# Reading an antibody interface on a DUF4402 domain-containing protein

A glutamate sits on a strand of this bacterial DUF4402 domain-containing protein, placing a negative charge beside a patch of valine, methionine, isoleucine and glycine. Serines and threonines make up much of the surrounding surface. The binder facing this site is an antibody Fv, with a heavy and a light chain.

Target sequence: MKKINSLITIIIIAITTGAMAQESATASSSATIVAPIGIAQAADMNFGNVAVSSADGTVVMTTGGSTSLTGGVTLPNNTGTVTAAAFDVTGESNYTYSITLPSDAITLVEEEGSEEMTVDTFESDPDTTGTLTTGAQTVNVGGILNVTGGQTAGVYTNSTDLTVTVNYN

Starting antibody: VH: QVQLVQSGAEVKKPGASVKVSCKASGYTLTSRYLNWVRQATGQGLEWMGWIYPKKGETGYAQKFQGRVTMTRNTSISTAYMELSSLRSEDTAVYYCARGVGRLSIYQWDYWGQGTTVTVSS VL: QSVLTQPPSVSAAPGQKVTISCSGSSSNIGRYDVSWYQQLPGTAPKLLIYDNNKRPSGIPDRFSGSKSGTSATLGITGLQTGDEADYYCGTEERGVTYYGVFGGGTKLTVL

The predicted pose of the binder on its target:
């Protein structure tokens, strides 16, 4: 009876397989979905009406749309529309994002011909990094309009090259 | 830290020239407009002109036109103001000051410590 | 004689409020943004306010700026003895050429 039981052996083997029993542990897994970042144009950059003498000059526009003039440029009494560019950024509340502005000058071309002038030296407010405190923020963009002395009268535009790119940090 | 460090005090005779330096650190000299402002003893501030170091462009107050030259050397992050044909009325402390933003010519967040220029015979 | 007019002096007790005015015209304050500078004795000026009402980093909110028409105002609340200084307004001037202009300065005494 007692020896029969190598069933005891079987049991012992089962016990030793139980002693070699698998060990397991768990870990949690999770993911958080956030609102995607978005950007939309809200206002065009417009330097308004600009007069120029025979000397070169600039219109220096802040991110707030205030202008200073250098060299041979003046503003006529009717300044026209004077606005900094504006972009509405949307996304997850309280996230930060980076702002990328054009590093190269953009060229404005006269509508009725081939005359040119440039805009360069872009700056944003907020500068470099924004914060989506309530899930939105406006980015304002200023720059410098470069005007050649004796510039041909006309409307100068560029509708494609003032590009603002945003990314979550 | 942004700093503008100016050259030391100068004593000059009438008719001479003075060249004051302004060395920028903690930012890129070419990223901002730089202005020069002077102050005679017990007097207010007097704007002299600006330089845009990126392009070398300048704008001078009419009072100093023909006597002042503003220059820069971007490789050593230094701006200069030279005033010629000195008179006793040019005795003052001379400051450099940088624009508060890339697009700000006439609002200045950091100033140099000042350079005293004394013009006497 | 300054294009921008400031009172030559103002005074108030510690803890009180003071305002400093800067009067200009349509060719300067009426057109361009105003900045304010503090100059402690023997030191370079320090920016307190730019773009009419903005404070740079490190300037406490007891300093404030405003602009209405052709006039600007610097407000200082909670006066401290360390506020005793000269205060200058500055802006751009529209003339034959464009240039910077300052007020004549205001000496603040904290009594």
């Amino acid at each position: 009876m007692k020896k029969i039981n190598s069933l005891i052996t079987i049991i012992i083997i089962a016990i030793t397989t139980g002693a070699m029993a698998q060990e397991s542990a768990t870990a949690s897994s999770s993911a958080t979905i956030v609102a995607p970042i978005g950007i939309a144009q809200a206002a065009d950059m417009n330097f308004g009406n600009v007069a120029v003498s025979s000397a070169d000059g600039t219109v220096v526009m802040t991110t707030g749309g205030s202008t200073s003039l250098t060299g041979g440029v003046t503003l006529p009494n009717n300044t026209g529309t004077v606005t900094a560019a504006a972009f509405d950024v949307t996304g997850e509340s309280n996230y930060t994002y980076s702002i990328t502005l054009p590093s190269d000058a953009i060229t404005l071309v006269e509508e009725e011909g081939s005359e040119e002038m440039t805009v360069d030296t872009f700056e944003s407010d907020p500068d470099t990094t924004g914060t989506l405190t309530t899930g939105a923020q406006t980015v304002n963009v200023g720059g410098i309009l470069n005007v050649t002395g004796g510039q041909t009268a006309g409307v100068y535009t560029n509708s494609t090259d003032l590009t603002v790119t945003v990314n979550y940090n | 830290q942004v700093q503008l460090v100016q050259s030391g005090a100068e004593v000059k005779k009438p008719g001479a020239s003075v060249k004051v330096s302004c060395k920028a650190s903690g930012y890129t000299l070419t990223s901002r407009y730089l202005n020069w402002v002077r102050q005679a003893t017990g007097q207010g501030l007097e704007w002299m002109g600006w330089i845009y170091p990126k392009k070398g462009e300048t704008g001078y107050a009419q009072k100093f036109q023909g006597r002042v030259t503003m220059t820069r050397n971007t490789s050593i992050s230094t701006a200069y103001m030279e005033l010629s044909s000195l008179r006793s009325e040019d005795t003052a402390v001379y400051y450099c000051a940088r624009g508060v933003g890339r697009l700000s010519i006439y609002q200045w967040d950091y100033w140099g410590q000042g350079t005293t220029v004394t013009v006497s015979s | 004689q300054s294009v921008l007019t400031q009172p030559p002096s103002v005074s108030a007790a510690p803890g009180q409020k003071v305002t400093i005015s800067c009067s200009g015209s349509s060719s300067n304050i009426g057109r361009y943004d105003v900045s304010w500078y503090q100059q402690l004795p023997g030191t370079a000026p320090k920016l307190l306010i730019y773009d009419n009402n903005k404070r740079p980093s490190g300037i406490p909110d007891r300093f404030s700026g405003s602009k209405s028409g052709t006039s600007a105002t610097l407000g200082i609340t909670g006066l401290q003895t360390g506020d005793e200084a000269d205060y200058y307004c500055g802006t751009e001037e529209r003339g034959v050429t464009y240039y910077g202009v300052f007020g004549g300065g205001t000496k603040l005494t904290v009594l």

Every structure here is a prediction, and every binding outcome is inferred from those structures rather than measured. Residues are numbered sequentially along each chain, not by an antibody numbering scheme.

In the starting model, heavy Leu103 in CDR-H3 lies against target Val60, Met61, Thr62, Thr121, Gly142, Gly143, Ile144 and the glutamate, Glu123. Heavy Arg102 also meets Glu123, while the light chain reaches target Ser66, Ser68, Leu69, Leu75 and Asp125. Each candidate is made from the best design so far, called the parent sequence, and compared with it.

## The heavy loops and the surface around target Glu123

After two substitutions, heavy lysine 55 to asparagine and heavy glycine 101 to serine, the antibody is predicted to bind tighter. In CDR-H2, Lys55 forms a salt bridge with target Asp120 and a hydrogen bond to target Asn146, and asparagine keeps neither. In CDR-H3, Gly101 only grazes target Glu123, whereas serine hydrogen-bonds to it. Heavy Glu57 also gains a hydrogen bond to target Thr70.

A small hydroxyl side chain is a natural partner for a carboxylate, which may explain the gain, although this candidate does not separate the substitutions. Both pass into the new parent sequence.

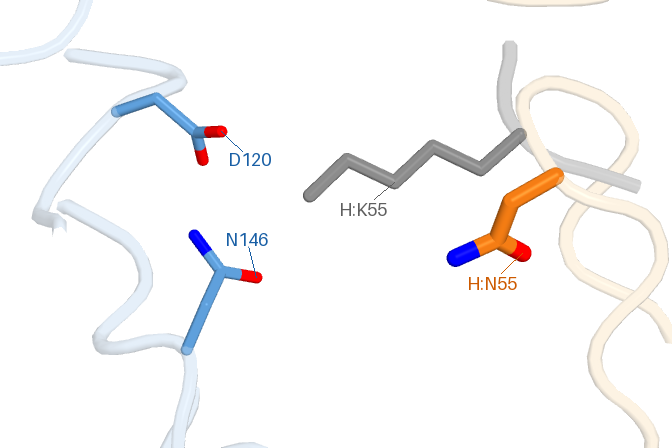
Heavy lysine 55 to asparagine, with the old side chain in gray, the new one in orange, and target Asp120 and Asn146 in blue. The close-ups each come from a single predicted structure, whose polar contacts are dashed; some don't hold up in repeat predictions, and the text doesn't count them.

The next candidate pairs heavy serine 101 to leucine with light tyrosine 98 to arginine, and in the model it appears to impair binding severely. In the parent sequence, heavy Ser101 bonds to target Glu123 and light Tyr98, in CDR-L3, rests on target Leu69. The candidate cannot be placed reliably on the target, so its contacts are unknown. Leucine has no hydroxyl to offer, and arginine would bring charge to a nonpolar contact. Either could be responsible, and neither is kept.

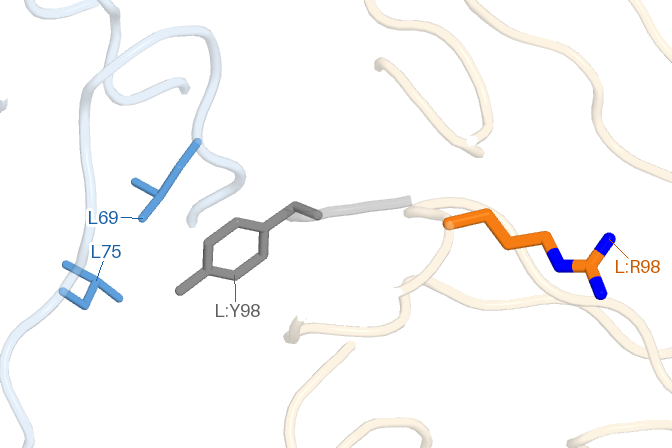
Light tyrosine 98 to arginine, laid onto the pose of the parent sequence, with target Leu69 and Leu75.

Versus the parent sequence, heavy arginine 102 to glutamate is predicted to bind far worse. Arg102 lies against target Thr121 and Glu123 and makes a backbone hydrogen bond to the latter. Glutamate retains that bond and the Thr121 contact but stops packing against Glu123. The likely trouble is charge, since a positive side chain beside an acidic target residue becomes a negative one. The substitution is dropped.

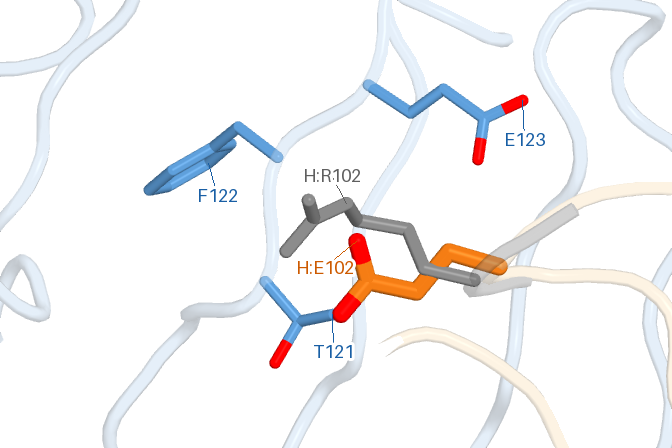
Heavy arginine 102 to glutamate, with target Thr121, Phe122 and Glu123.

## Around target Ser68 and Leu75

The computed outcome of heavy tyrosine 106 to leucine is a loss of binding. This CDR-H3 tyrosine only brushes target Ser68, and leucine makes no lasting contact. Elsewhere, light Tyr98 loses its packing on target Leu69. The ring at heavy 106 may therefore help position its neighbors, which is one way a residue can matter while hardly touching the target. Tyrosine stays.

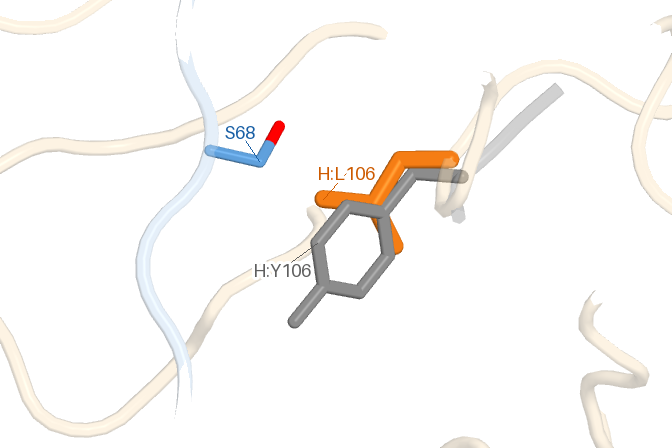
Heavy tyrosine 106 to leucine, with target Ser68.

After heavy lysine 54 to glycine and light arginine 94 to glycine, the antibody is expected to bind more loosely. Heavy Lys54, in CDR-H2, has a marginal contact with target Thr121, while light Arg94, in CDR-L3, hydrogen-bonds to the backbone of target Leu75. Neither glycine holds a contact. The lost bond is a plausible cause, but glycine could also loosen either loop, and the effects cannot be separated. The parent sequence is unchanged.

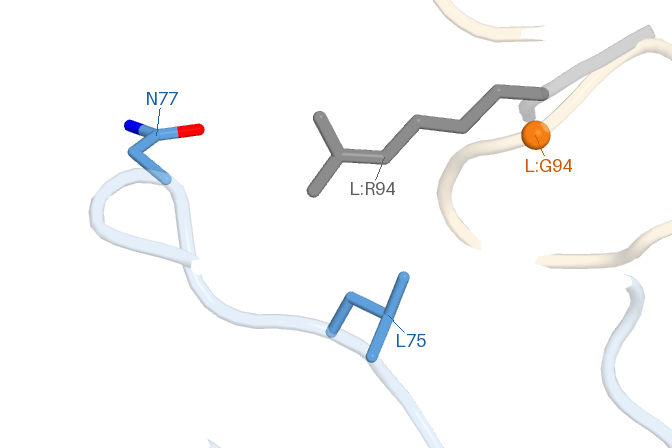
Light arginine 94 to glycine, with target Leu75 and Asn77.

## CDR-H3 against the target strands

Modeled here are heavy serine 101 to glycine and heavy arginine 102 to glutamate, which together appear to weaken binding greatly. Position 101 goes from a hydrogen bond with target Glu123 to a faint touch. Position 102 keeps its backbone bond but no longer packs against target Thr121 or Glu123. Because the glutamate alone is already predicted to be very damaging, this candidate says little about the serine's own worth. Both substitutions are discarded.

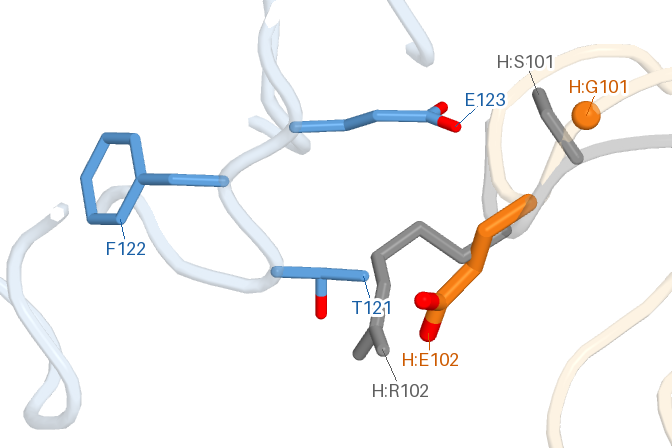
Heavy arginine 102 to glutamate and heavy serine 101 to glycine, with target Thr121, Phe122 and Glu123.

Compared with the parent sequence, a candidate carrying heavy glutamate 57 to serine and heavy leucine 103 to asparagine is expected to bind much worse. In CDR-H2, serine loses the hydrogen bond to target Thr70. Heavy Asn103 still touches target Val60, Met61 and Glu123 and adds hydrogen bonds to the backbones of Met61 and Thr121, but leucine's contacts with target Thr62, Gly142, Gly143 and Ile144 are gone.

An amide must shed water to enter a largely nonpolar patch, and its new bonds may not repay that cost and the lost packing. The change at heavy 57 may contribute too. Neither is carried forward.

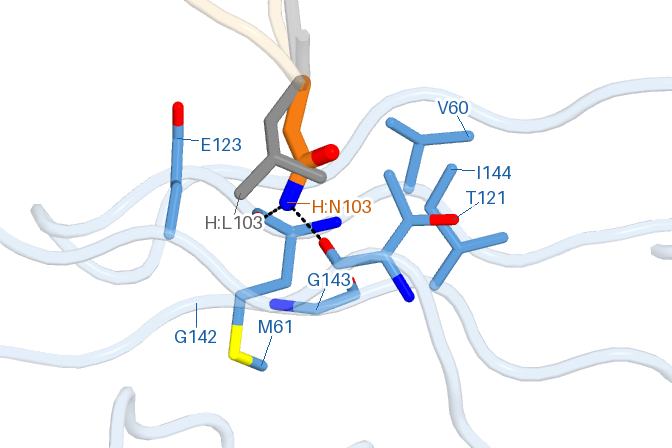
Heavy leucine 103 to asparagine, with target Val60, Met61, Thr121, Glu123, Gly142, Gly143 and Ile144.

For heavy arginine 102 to histidine, the predicted outcome is a large loss of binding. Histidine preserves the backbone bond and the packing with target Glu123 but gives up target Thr121. It is shorter than arginine and mostly uncharged at neutral pH, which suggests that avoiding a negative charge is not enough here. Reach, positive charge or both seem to count, and histidine is rejected.

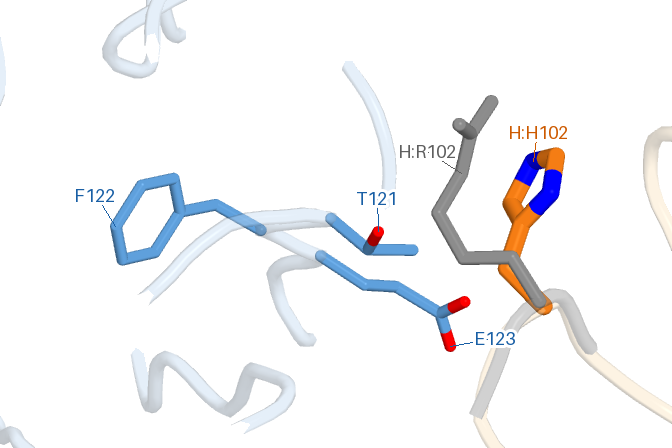
Heavy arginine 102 to histidine, with target Thr121, Phe122 and Glu123.

After heavy arginine 102 to lysine, the antibody is predicted to bind tighter. Like arginine, lysine lies against target Thr121 and Glu123 and keeps the backbone hydrogen bond. A long, flexible, positive side chain seems to suit this acidic neighborhood, although neither residue shows a salt bridge. The contacts do not explain why lysine does better. Heavy Lys102 joins the parent sequence.

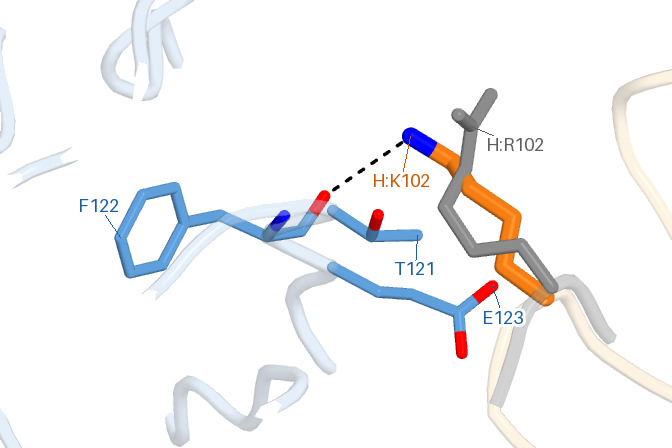
Heavy arginine 102 to lysine, with target Thr121, Phe122 and Glu123.

## CDR-H2 and the light-chain loops

This candidate combines heavy asparagine 55 to arginine with light tyrosine 32 to lysine, and modeled binding appears essentially unaffected. Where heavy Asn55 has no stable contact, arginine makes a salt bridge with target Asp120 and a hydrogen bond to target Asn146. In CDR-L1, lysine replaces a glancing contact with target Thr67 by a hydrogen bond to its backbone. Meanwhile, heavy Glu57 loses its bond to target Thr70.

The gains and the loss may cancel, or the new polar bonds may be worth little in competition with water. The parent sequence stands.

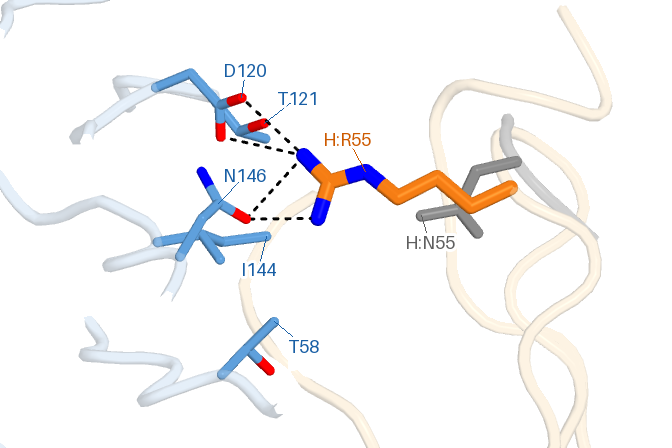
Heavy asparagine 55 to arginine, with target Thr58, Asp120, Thr121, Ile144 and Asn146.

Versus the parent sequence, light arginine 31 to asparagine is predicted to bind about equally well. This CDR-L1 arginine skims target Leu75 and Thr79, and asparagine has no persistent contact. Such slight touches apparently contribute little. With no gain, the substitution is not adopted.

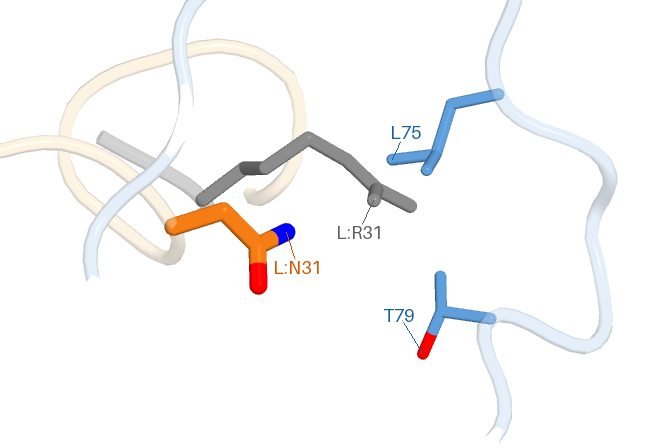
Light arginine 31 to asparagine, with target Leu75 and Thr79.

The computed outcome of light tyrosine 98 to tryptophan is no appreciable change in binding. Both rings rest on target Leu69. An aromatic face seems sufficient for this nonpolar contact, with no evident benefit from a larger one, so tyrosine remains.

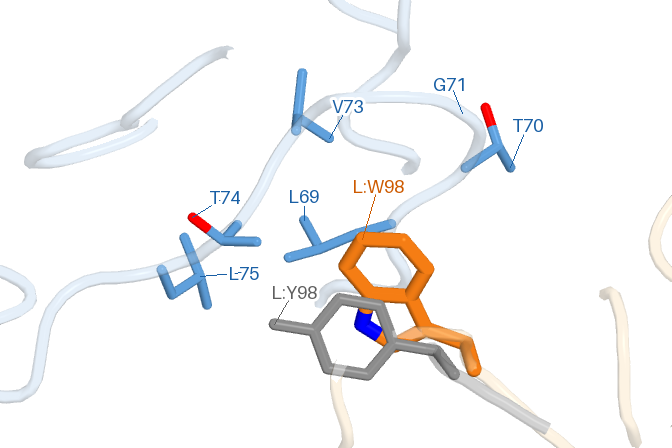
Light tyrosine 98 to tryptophan, with target Leu69, Thr70, Gly71, Val73, Thr74 and Leu75.

After light threonine 97 to valine, the antibody is expected to bind much as before. Neither residue at this CDR-L3 position engages the target consistently. Exchanging a hydroxyl for a methyl preserves the branched shape and probably disturbs the loop little. The parent sequence keeps threonine.

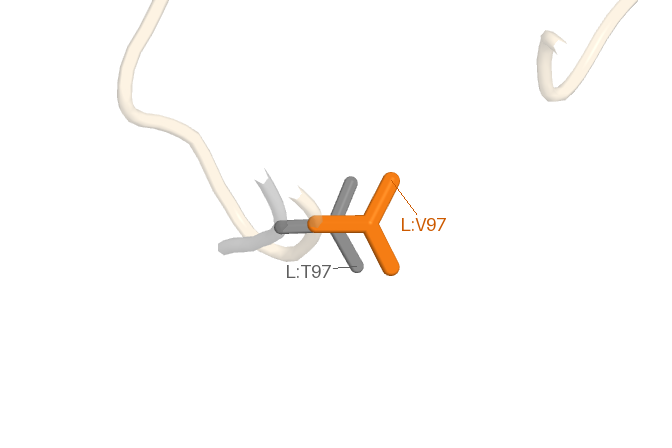
Light threonine 97 to valine, with no target residue near enough to be drawn.

## CDR-H3 and the strand bearing target Thr67 and Ser68

The substitution modeled here is heavy isoleucine 105 to asparagine, and it appears to impair binding greatly. Ile105, which touches target Val60 in the starting model, packs against target Ser68 in the parent sequence. With asparagine, the prediction finds no trustworthy arrangement of the complex, so no new contacts can be read. A branched nonpolar side chain may help seat CDR-H3 on the strands in a way that an amide cannot. Isoleucine is retained.

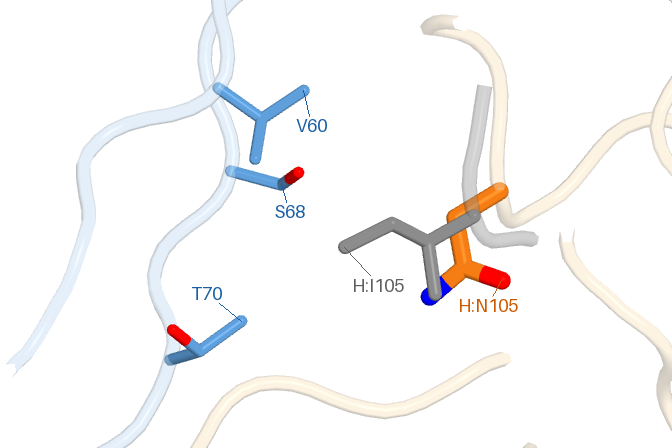
Heavy isoleucine 105 to asparagine, with target Val60, Ser68 and Thr70.

Against the parent sequence, heavy lysine 102 to tyrosine together with light tyrosine 32 to threonine is predicted to bind far worse. Heavy Tyr102 touches target Glu123 and both packs against and hydrogen-bonds to target Asp127, but it loses target Thr121 and the backbone bond to Glu123. Light Thr32 gives up the faint contact with target Thr67.

The changes spread. Heavy Tyr52 gains packing on target Thr121, heavy Tyr106 gains packing on target Ser68, and light Glu92 bonds to the backbone of target Leu69. However, heavy Glu57 and Ser101 lose their hydrogen bonds, and heavy Leu103 loses target Thr62. An uncharged ring at heavy 102 may shift the loop, which would agree with the poor showing of histidine, though the light substitution cannot be cleared. Neither is kept.

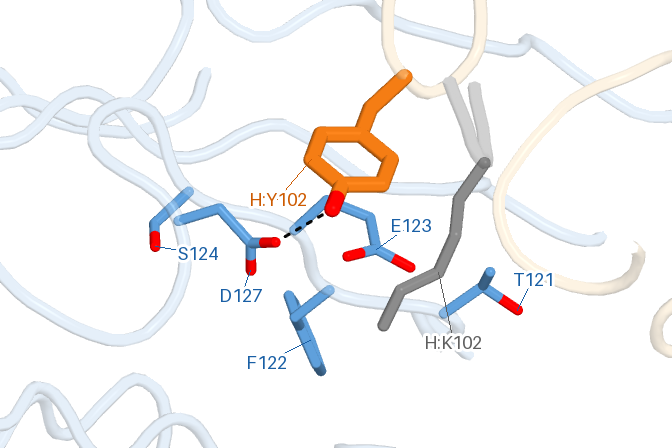
Heavy lysine 102 to tyrosine, with target Thr121, Phe122, Glu123, Ser124 and Asp127.

## The interface as a whole

The best design carries heavy lysine 55 to asparagine, heavy glycine 101 to serine and heavy arginine 102 to lysine. It is predicted to bind better than the starting antibody, and its interface is modeled with confidence.

Final antibody: VH: QVQLVQSGAEVKKPGASVKVSCKASGYTLTSRYLNWVRQATGQGLEWMGWIYPKNGETGYAQKFQGRVTMTRNTSISTAYMELSSLRSEDTAVYYCARGVSKLSIYQWDYWGQGTTVTVSS VL: QSVLTQPPSVSAAPGQKVTISCSGSSSNIGRYDVSWYQQLPGTAPKLLIYDNNKRPSGIPDRFSGSKSGTSATLGITGLQTGDEADYYCGTEERGVTYYGVFGGGTKLTVL

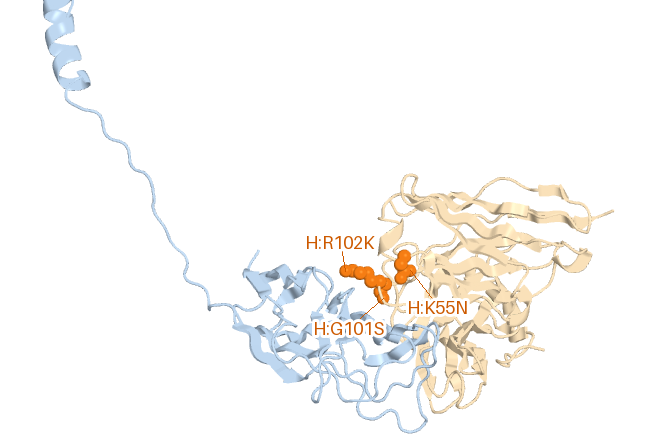
The whole final complex, with the target in pale blue, the antibody in pale orange and the side chains that differ from the start as orange spheres.

The predictions favor an interface built around CDR-H3. Facing target Glu123, they favor a long, positive side chain at heavy 102, with lysine ahead of arginine. A small hydrogen-bond donor at heavy 101 and a leucine at heavy 103, covering the patch around target Val60 and Ile144, also appear suitable, though both are varied only alongside other positions. At heavy 105, nonpolar isoleucine is strongly preferred to asparagine, and at heavy 106, tyrosine is preferred to leucine.

Around this core, the models support an aromatic ring at light 98 against target Leu69 and, less certainly, light Arg94 at the backbone of target Leu75. Heavy Tyr33, Trp50 and Tyr52 and light Asp33, Lys54 and Glu92 also contact the target but are untested. Light 31 and 97 tolerate the substitutions tried.

The predictions argue against acidic or ring-shaped side chains at heavy 102, against polar replacements for the nonpolar residues of CDR-H3, and against assuming that extra polar bonds at the rim will strengthen binding.